The binder, a nanobody, covered a patch of an archaeal thioredoxin where the end of a helix runs into an exposed loop, presenting both side chains and open backbone.

Target sequence: MSTIKVTDSDFQDTIQNNELVLIDFWAPWCGPCKAIAPVLEEISNEHSNVVIAKMNTDENPTISSQHGIMSIPTMMIFKNGQLVDRLVGALPKPAILQKLEAHF

Starting nanobody: EVQLVESGGRLVRTGGSLRLSCAASGSAISRYNFGWFRQAPGKEREVVALINVKGGRTWHADFVKGRFTISRDNAKNTVYLQMNSLKPEDTAVYYCAAALGGGPRVYWGQGTQVTVSS

Predicted starting complex, target first:
Amino acid sequence: MSTIKVTDSDFQDTIQNNELVLIDFWAPWCGPCKAIAPVLEEISNEHSNVVIAKMNTDENPTISSQHGIMSIPTMMIFKNGQLVDRLVGALPKPAILQKLEAHF
Amino acid sequence: EVQLVESGGRLVRTGGSLRLSCAASGSAISRYNFGWFRQAPGKEREVVALINVKGGRTWHADFVKGRFTISRDNAKNTVYLQMNSLKPEDTAVYYCAAALGGGPRVYWGQGTQVTVSS
Repeated sequence: MSTIKVTDSDFQDTIQNNELVLIDFWAPWCGPCKAIAPVLEEISNEHSNVVIAKMNTDENPTISSQHGIMSIPTMMIFKNGQLVDRLVGALPKPAILQKLEAHF
Repeated sequence: EVQLVESGGRLVRTGGSLRLSCAASGSAISRYNFGWFRQAPGKEREVVALINVKGGRTWHADFVKGRFTISRDNAKNTVYLQMNSLKPEDTAVYYCAAALGGGPRVYWGQGTQVTVSS
């Protein structure tokens, strides 16, 4: 499946209703965020066991603020509704997969 | 890169007020988002307040809303946390953090101890 959009209003349902979720915090002005977008689409299409959800922090500031997100891109991995990992910066595909695979 | 030094933490009584300062050096703060975080003994570090690079957007955690205010003074290269109506549960080490808008790295200060006595 392709990446999905997540908002402040549906974030909680998203992490609770899916076993493994990667949340990508991004913004339209963020060049490095755009650089990893195709990588996240690849991972989403290759791995049906992970939901990759993208949160635009300009439009949805609440969840990012609550989690103390100071820089973007930042990714958070939730397993069974619990935050289990955090990735900061525009990481290459193997590094993102390595972090996800630790929680398969 | 930016270096951060927090100051102003001390012992205060319940109901008191305190202003923390985060002095930055090595770079002008006008390019940085800032936050105040705190860590009480035996607890994980938690976000208290955030202020964006432009200074017009702030966020405060619910447990401090109405009592604490983050602000920045770019001319003095300093970020502040005004703390009013202090409670014993506000006792913690307070940390200043900075990140470039759009950048991946977060810079941390050493922290300043705030102790609120009953």

Residues are numbered sequentially along each chain, not by an antibody convention. At the start, the binder's framework residues Phe37 and Val47 lay against target Gly68, with Phe37 also reaching Met70. In CDR2, Leu50 and Trp59 covered target Ser65, and Trp59 extended to Gln66. In CDR3, Ala99 rested on target Met70 and Ser71, while the backbones of Gly103 and Pro104 hydrogen-bonded to that serine.

All structures and binding effects described here were computed, not measured. Each variant was made from, and compared with, the best design so far, called the incumbent.

## Variant 1: position 102

Modelled in complex with the target, the variant with threonine in place of Gly102 was seemingly a far stronger binder. This CDR3 glycine had only grazed target Trp29, Pro32 and Ile72, whereas threonine settled against Trp29, Cys30 and Pro32. Its compact side chain probably filled space on that largely nonpolar patch.

Elsewhere, binder Asn33 gained a hydrogen bond to the backbone of target Met70, and binder Leu50 and Ala97 closed on the same methionine. Binder Pro104 lost its bond to target Ser71. This variant became the incumbent.

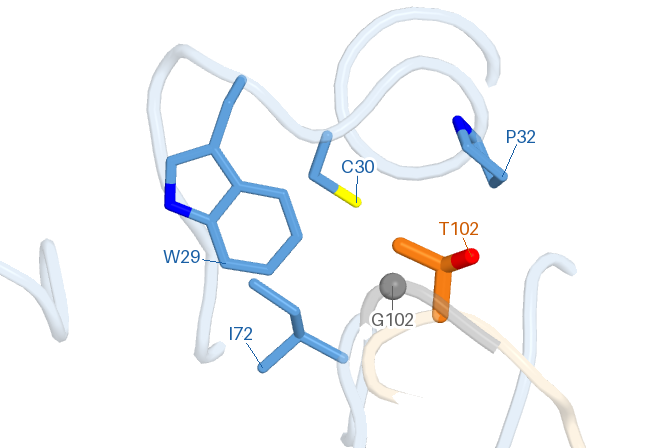
Threonine in place of Gly102 near target Trp29, Cys30, Pro32 and Ile72, with the old residue gray, the new orange and the target blue. Only one of the repeated predictions is pictured each time, with dashes for its possible hydrogen bonds; the discussion ignores those that don't recur across predictions.

## Variant 2: position 50

Should asparagine stand in place of Leu50, the prediction ran, recognition of the target would deteriorate sharply. Leucine had lain against target Ser65 and Met70; asparagine scarcely reached Ser65, and binder Ala97 also parted from the methionine. A polar amide was presumably a poor substitute for hydrocarbon beside that side chain. Leu50 stayed.

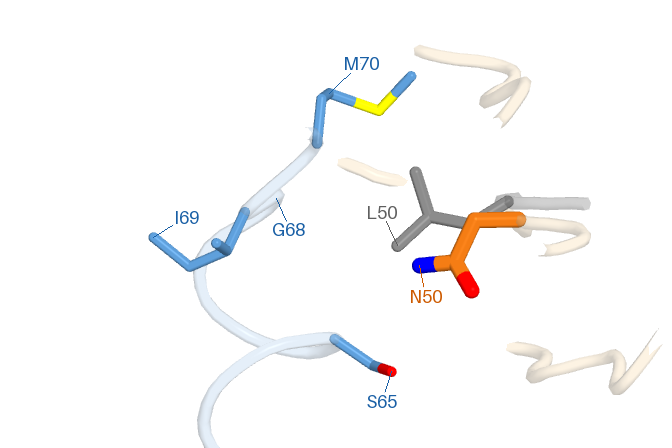
Asparagine in place of Leu50, with target Ser65, Gly68, Ile69 and Met70.

## Variant 3: position 54

Here arginine in place of Lys54 was examined, and predicted binding was enhanced. The CDR2 lysine had held no lasting contact, but arginine lay against target Trp29. Its flat guanidinium group suits an aromatic ring, which may have helped in this setting. The change was carried forward.

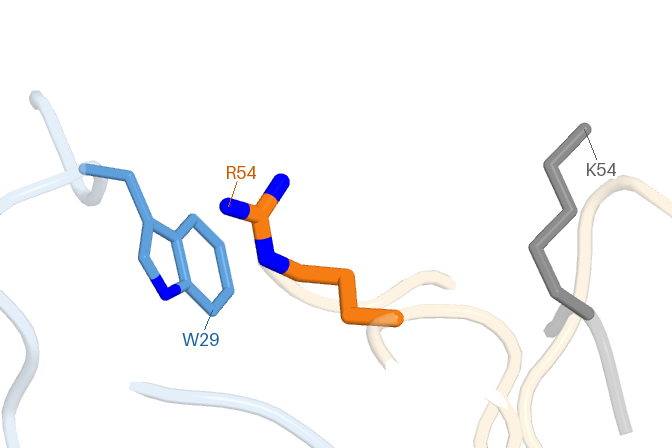
Arginine in place of Lys54 beside target Trp29, with the old binder laid onto the new pose.

## Variant 4: positions 54 and 101

Consider isoleucine in place of Arg54 with alanine in place of Gly101, a pair that tended to leave modelled binding alone. Position 54 lost touch with target Trp29, while Ala101 in CDR3 reached that ring and kept glycine's backbone hydrogen bond with target Ile72. Binder Arg57 left target Pro61. Gains and losses may have cancelled, and the incumbent stood.

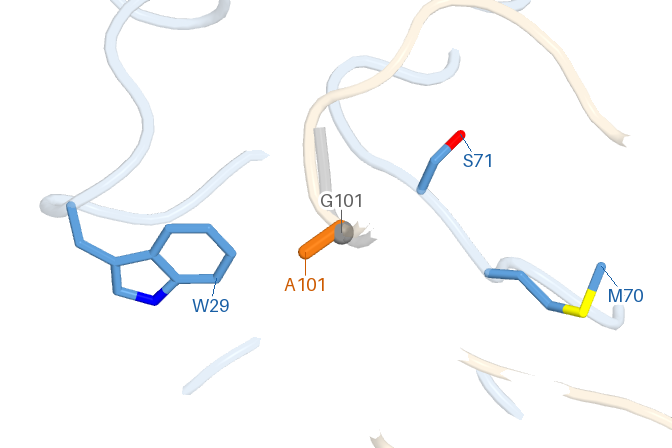
Alanine in place of Gly101, with target Trp29, Met70 and Ser71.

## Variant 5: position 98

For the variant with valine in place of Ala98, the computed strength of binding shrank. Both residues, at the base of CDR3, only brushed target Met70, but binder Leu50 lost its contact with that methionine. The branched side chain may have shifted its neighbours without adding anything itself. Ala98 was retained.

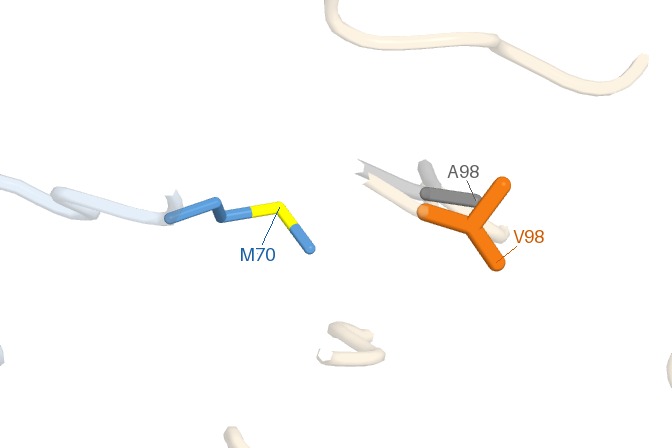
Valine in place of Ala98, near target Met70.

## Variant 6: position 102

With methionine in place of Thr102, the modelled nanobody appeared to be a far weaker binder. Threonine had fitted against target Trp29, Cys30 and Pro32, whereas the methionine variant could not be placed reliably, leaving its contacts unknown. The longer side chain may have exceeded the room available. Thr102 stayed.

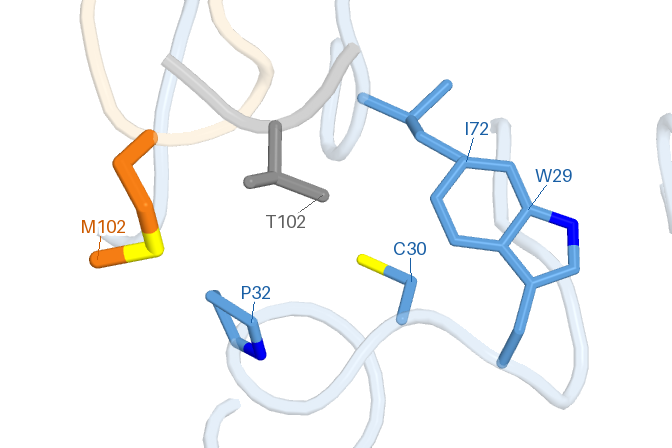
Methionine in place of Thr102, with target Trp29, Cys30, Pro32 and Ile72.

## Variant 7: positions 50 and 57

Were tyrosines put in place of both Leu50 and Arg57, recognition was expected to deteriorate greatly. In CDR2, Tyr50 kept leucine's contact with target Met70 but lost Ser65, and Tyr57 met target Pro61 as arginine had. Binder Val106 replaced Ala97 against the methionine. An aromatic ring may have been too bulky at position 50, although this variant could not separate the changes. Neither was kept.

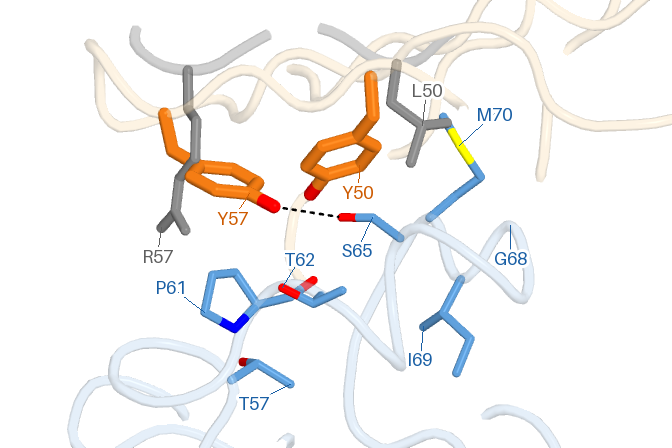
Tyrosines in place of Leu50 and Arg57, with target residues including Pro61, Ser65 and Met70.

## Variant 8: positions 102 and 104

Here isoleucine in place of Thr102 and alanine in place of Pro104 were examined together. Predicted binding was greatly diminished. Isoleucine covered target Trp29, Cys30 and Pro32 as threonine had, and alanine rested on target Val88, where proline had only skimmed Val88 and Gly89. Binder Gly103 gained a backbone hydrogen bond with target Ile72.

However, binder Leu50 and Arg57 lost target Met70 and Pro61, respectively. Removing threonine's hydroxyl or proline's rigidity might have altered how the nanobody sat, but the local contacts did not explain the decline. The incumbent remained.

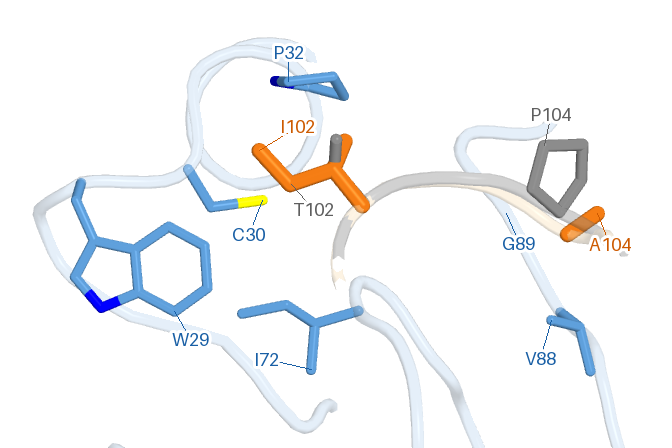
Isoleucine in place of Thr102 and alanine in place of Pro104, with target Trp29, Cys30, Pro32, Ile72, Val88 and Gly89.

## Variant 9: position 33

Consider alanine in place of Asn33, which worsened computed binding severely. The CDR1 asparagine had hydrogen-bonded to the backbone of target Met70; alanine hardly reached that residue, and binder Arg57 also left target Pro61. A methyl group cannot supply such a bond, the likely reason for the loss. Asn33 was kept.

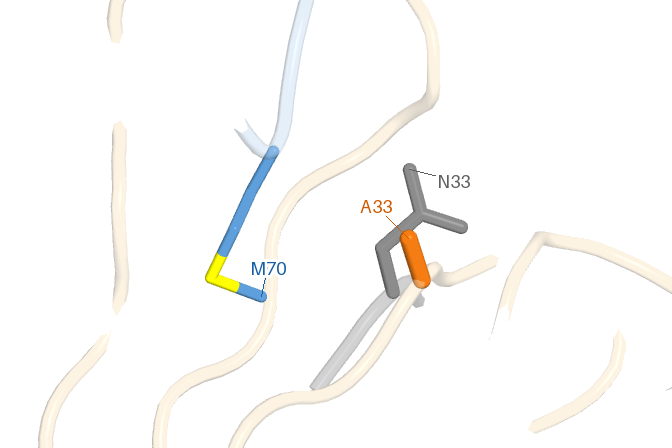
Alanine in place of Asn33, beside target Met70.

## Variant 10: positions 101 and 103

For the variant with arginine in place of Gly101 and valine in place of Gly103, predicted binding strength shrank steeply. The backbone bonds to target Ile72 and Ser71 survived, and Arg101 reached target Trp29. Binder Pro104 gained target Val88, but binder Arg54 lost the tryptophan and Leu50 lost target Met70. The added bulk may have reshaped CDR3 and displaced CDR2, though neither change could be blamed alone. Both were dropped.

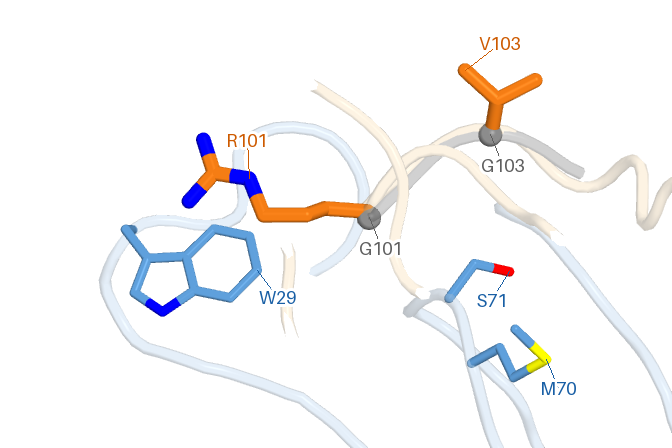
Arginine in place of Gly101 and valine in place of Gly103, with target Trp29, Met70 and Ser71.

## Variant 11: positions 52 and 101

The variant with phenylalanine in place of Asn52 and alanine in place of Gly101, modelled on the target, was seemingly a stronger binder. In CDR2, Asn52 had lacked a stable contact, and phenylalanine only grazed target Ser65 and Ile69. Ala101 again added a methyl group against target Trp29 while preserving the backbone bond with Ile72. Binder Leu50 gained target Gly68, and binder Arg57 lost target Pro61.

Unlike in variant 4, Ala101 now shared the tryptophan with binder Arg54, a plausible benefit, although its contribution was not isolated. Both changes entered the incumbent.

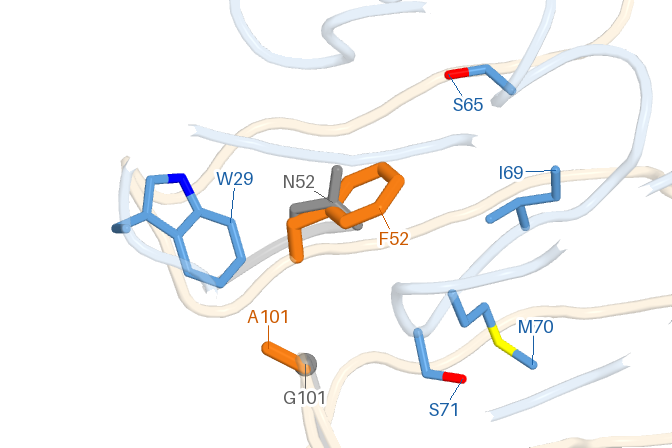
Alanine in place of Gly101 and phenylalanine in place of Asn52, with target Trp29, Ser65, Ile69, Met70 and Ser71.

## Variant 12: position 52

With leucine in place of Phe52, recognition was predicted to continue essentially unaltered. Phenylalanine's faint contacts with target Ser65 and Ile69 disappeared, and leucine formed no steady ones, suggesting that the ring itself contributed little. The incumbent kept Phe52.

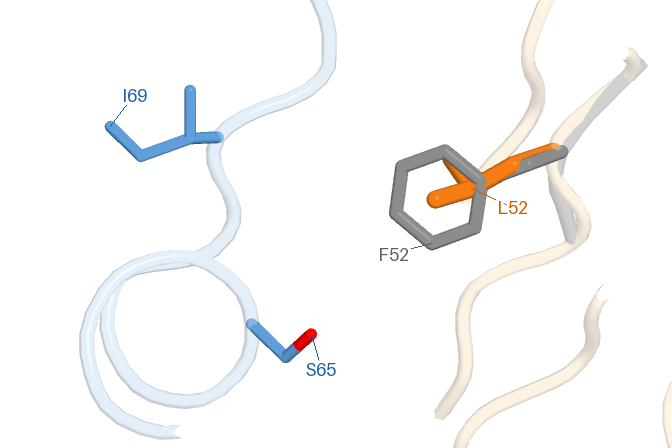
Leucine in place of Phe52, with target Ser65 and Ile69.

## Variant 13: position 100

Here serine in place of Leu100 was examined, and modelled binding was largely unaffected. Both residues only skirted target Met70 and Ser71. Because a small polar residue served as well as a larger nonpolar one, this CDR3 side chain probably lay outside the working interface. Leu100 stayed.

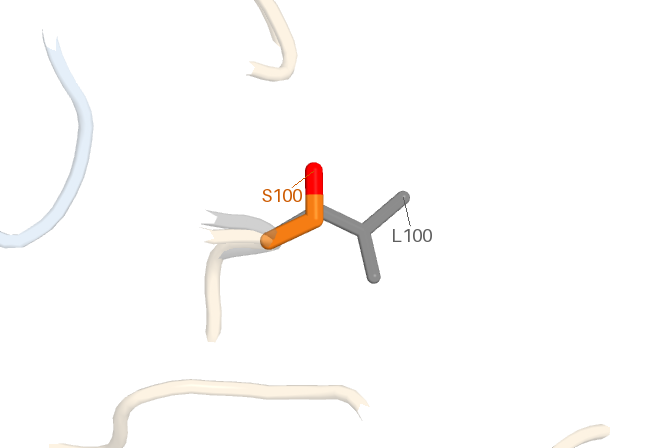
Serine in place of Leu100, with no target residue close enough to be drawn.

## Variant 14: position 33

Consider valine in place of Asn33, which tended to worsen predicted binding. Valine pressed against target Met70 but could not make asparagine's hydrogen bond to its backbone. Binder Leu50 also lost target Gly68 and Met70, and binder Val47 lost target Gln66. As with alanine, a nonpolar side chain apparently could not replace the polar link. The change was discarded.

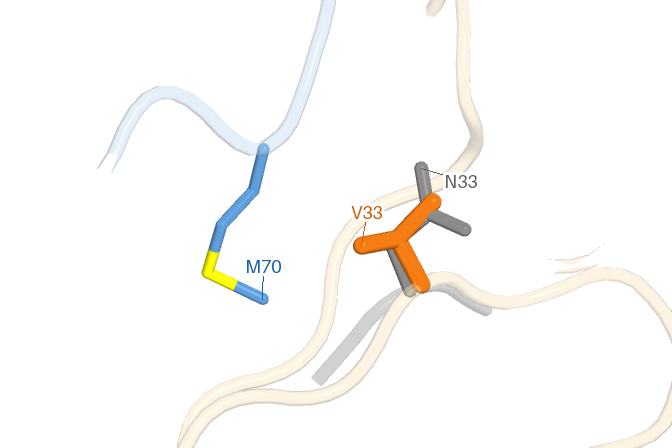
Valine in place of Asn33, beside target Met70.

## Variant 15: position 100

For the variant with tyrosine in place of Leu100, computed binding strength persisted at about the same level. Despite its size, tyrosine made only the marginal contact with target Met70 and Ser71 that leucine had, again suggesting a tolerant position. The incumbent was unchanged.

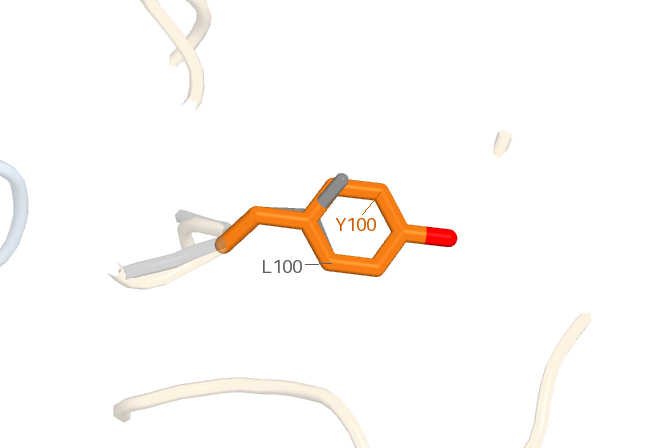
Tyrosine in place of Leu100, with no target residue near enough to show.

## Variant 16: position 54

Modelled with lysine in place of Arg54, the nanobody seemed little different as a binder. Arginine's contact with target Trp29 gave way to a salt bridge from lysine to target Asp58, and binder Val47 lost target Gln66. Lysine had lacked that partner before variant 3. The new charge pair, with binder Ala101 now covering the tryptophan, may explain why it matched arginine this time. Arg54 was retained.

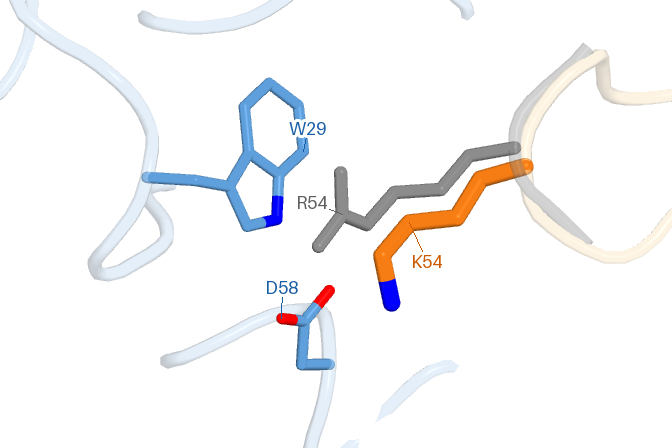
Lysine in place of Arg54, with target Trp29 and Asp58.

## Variant 17: position 50

Should tyrosine alone be put in place of Leu50, the prediction was that recognition would deteriorate severely. Tyrosine kept leucine's contacts with target Ser65, Gly68 and Met70 and added hydrogen bonds to the backbones of Gly68 and Ile69, while binder Val47 lost target Gly68. These contacts hardly explained so large a decline, although a poorly accommodated ring would also fit variant 7. Leu50 remained.

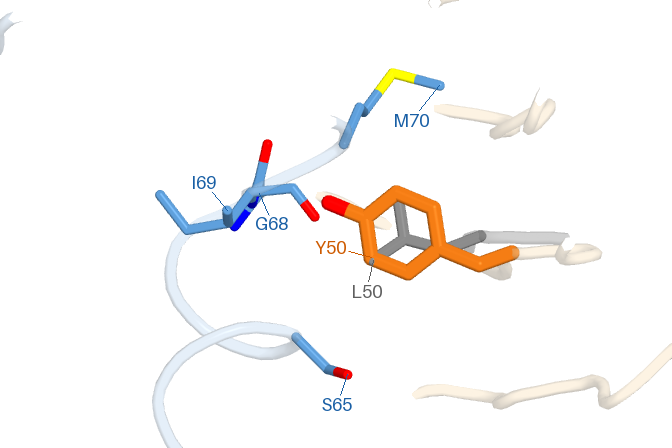
Tyrosine in place of Leu50, with target Ser65, Gly68, Ile69 and Met70.

## Variant 18: position 100

Here alanine in place of Leu100 was examined. Expected binding was essentially unaffected. Like leucine, alanine merely brushed target Met70 and Ser71, so shortening the side chain apparently removed nothing important. The incumbent stood.

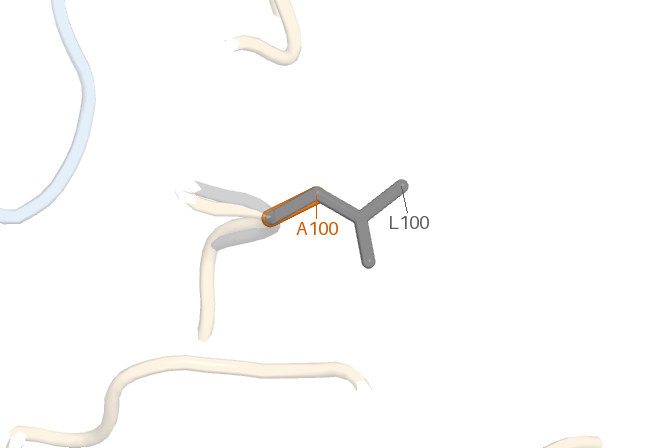
Alanine in place of Leu100, with no target residue within drawing range.

## The best design and the target's preferences

Variant 11 was the best overall, with a confidently modelled interface and far better predicted binding than the start. It carried phenylalanine in place of Asn52, arginine in place of Lys54, alanine in place of Gly101 and threonine in place of Gly102.

Final nanobody: EVQLVESGGRLVRTGGSLRLSCAASGSAISRYNFGWFRQAPGKEREVVALIFVRGGRTWHADFVKGRFTISRDNAKNTVYLQMNSLKPEDTAVYYCAAALATGPRVYWGQGTQVTVSS

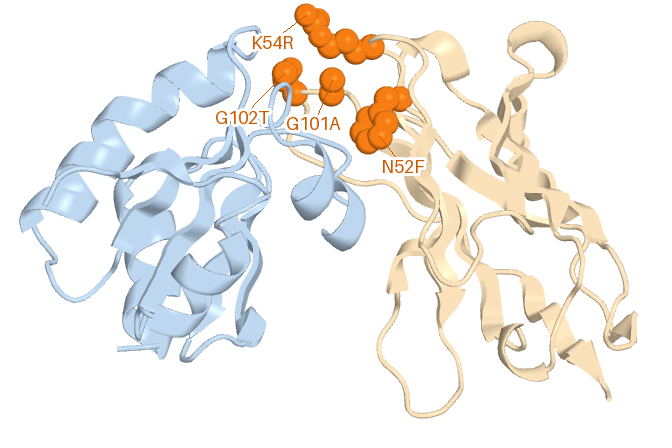
The whole final complex, with the target pale blue, the binder pale orange and side chains that differ from the start as orange spheres.

The predictions favored a binder that covered both target Trp29 and target Met70. At the tryptophan, they favored compact CDR3 side chains, above all Thr102, with Ala101 alongside and a long, positively charged residue at binder position 54. The backbones of binder Ala101 and Gly103 tied this loop to target Ile72 and Ser71.

Around the methionine, they favored nonpolar packing from binder Phe37, Leu50, Ala97 and Ala99, with the amide of Asn33 bonding to the target backbone. Binder Val47, Arg57 and Trp59 completed the interface along the target helix at Ser65 and Gln66. Binder position 100 accepted every residue tried, and position 52 took leucine as readily as phenylalanine.

The predictions argued against asparagine or tyrosine at binder position 50, nonpolar replacements for Asn33, valine at 98 and methionine at 102. They also disfavored enlarging positions 101 and 103 together and pairing Ile102 with Ala104. Added contacts or hydrogen bonds did not by themselves improve a design, and most of the poorer variants had lost some part of the hold on target Met70.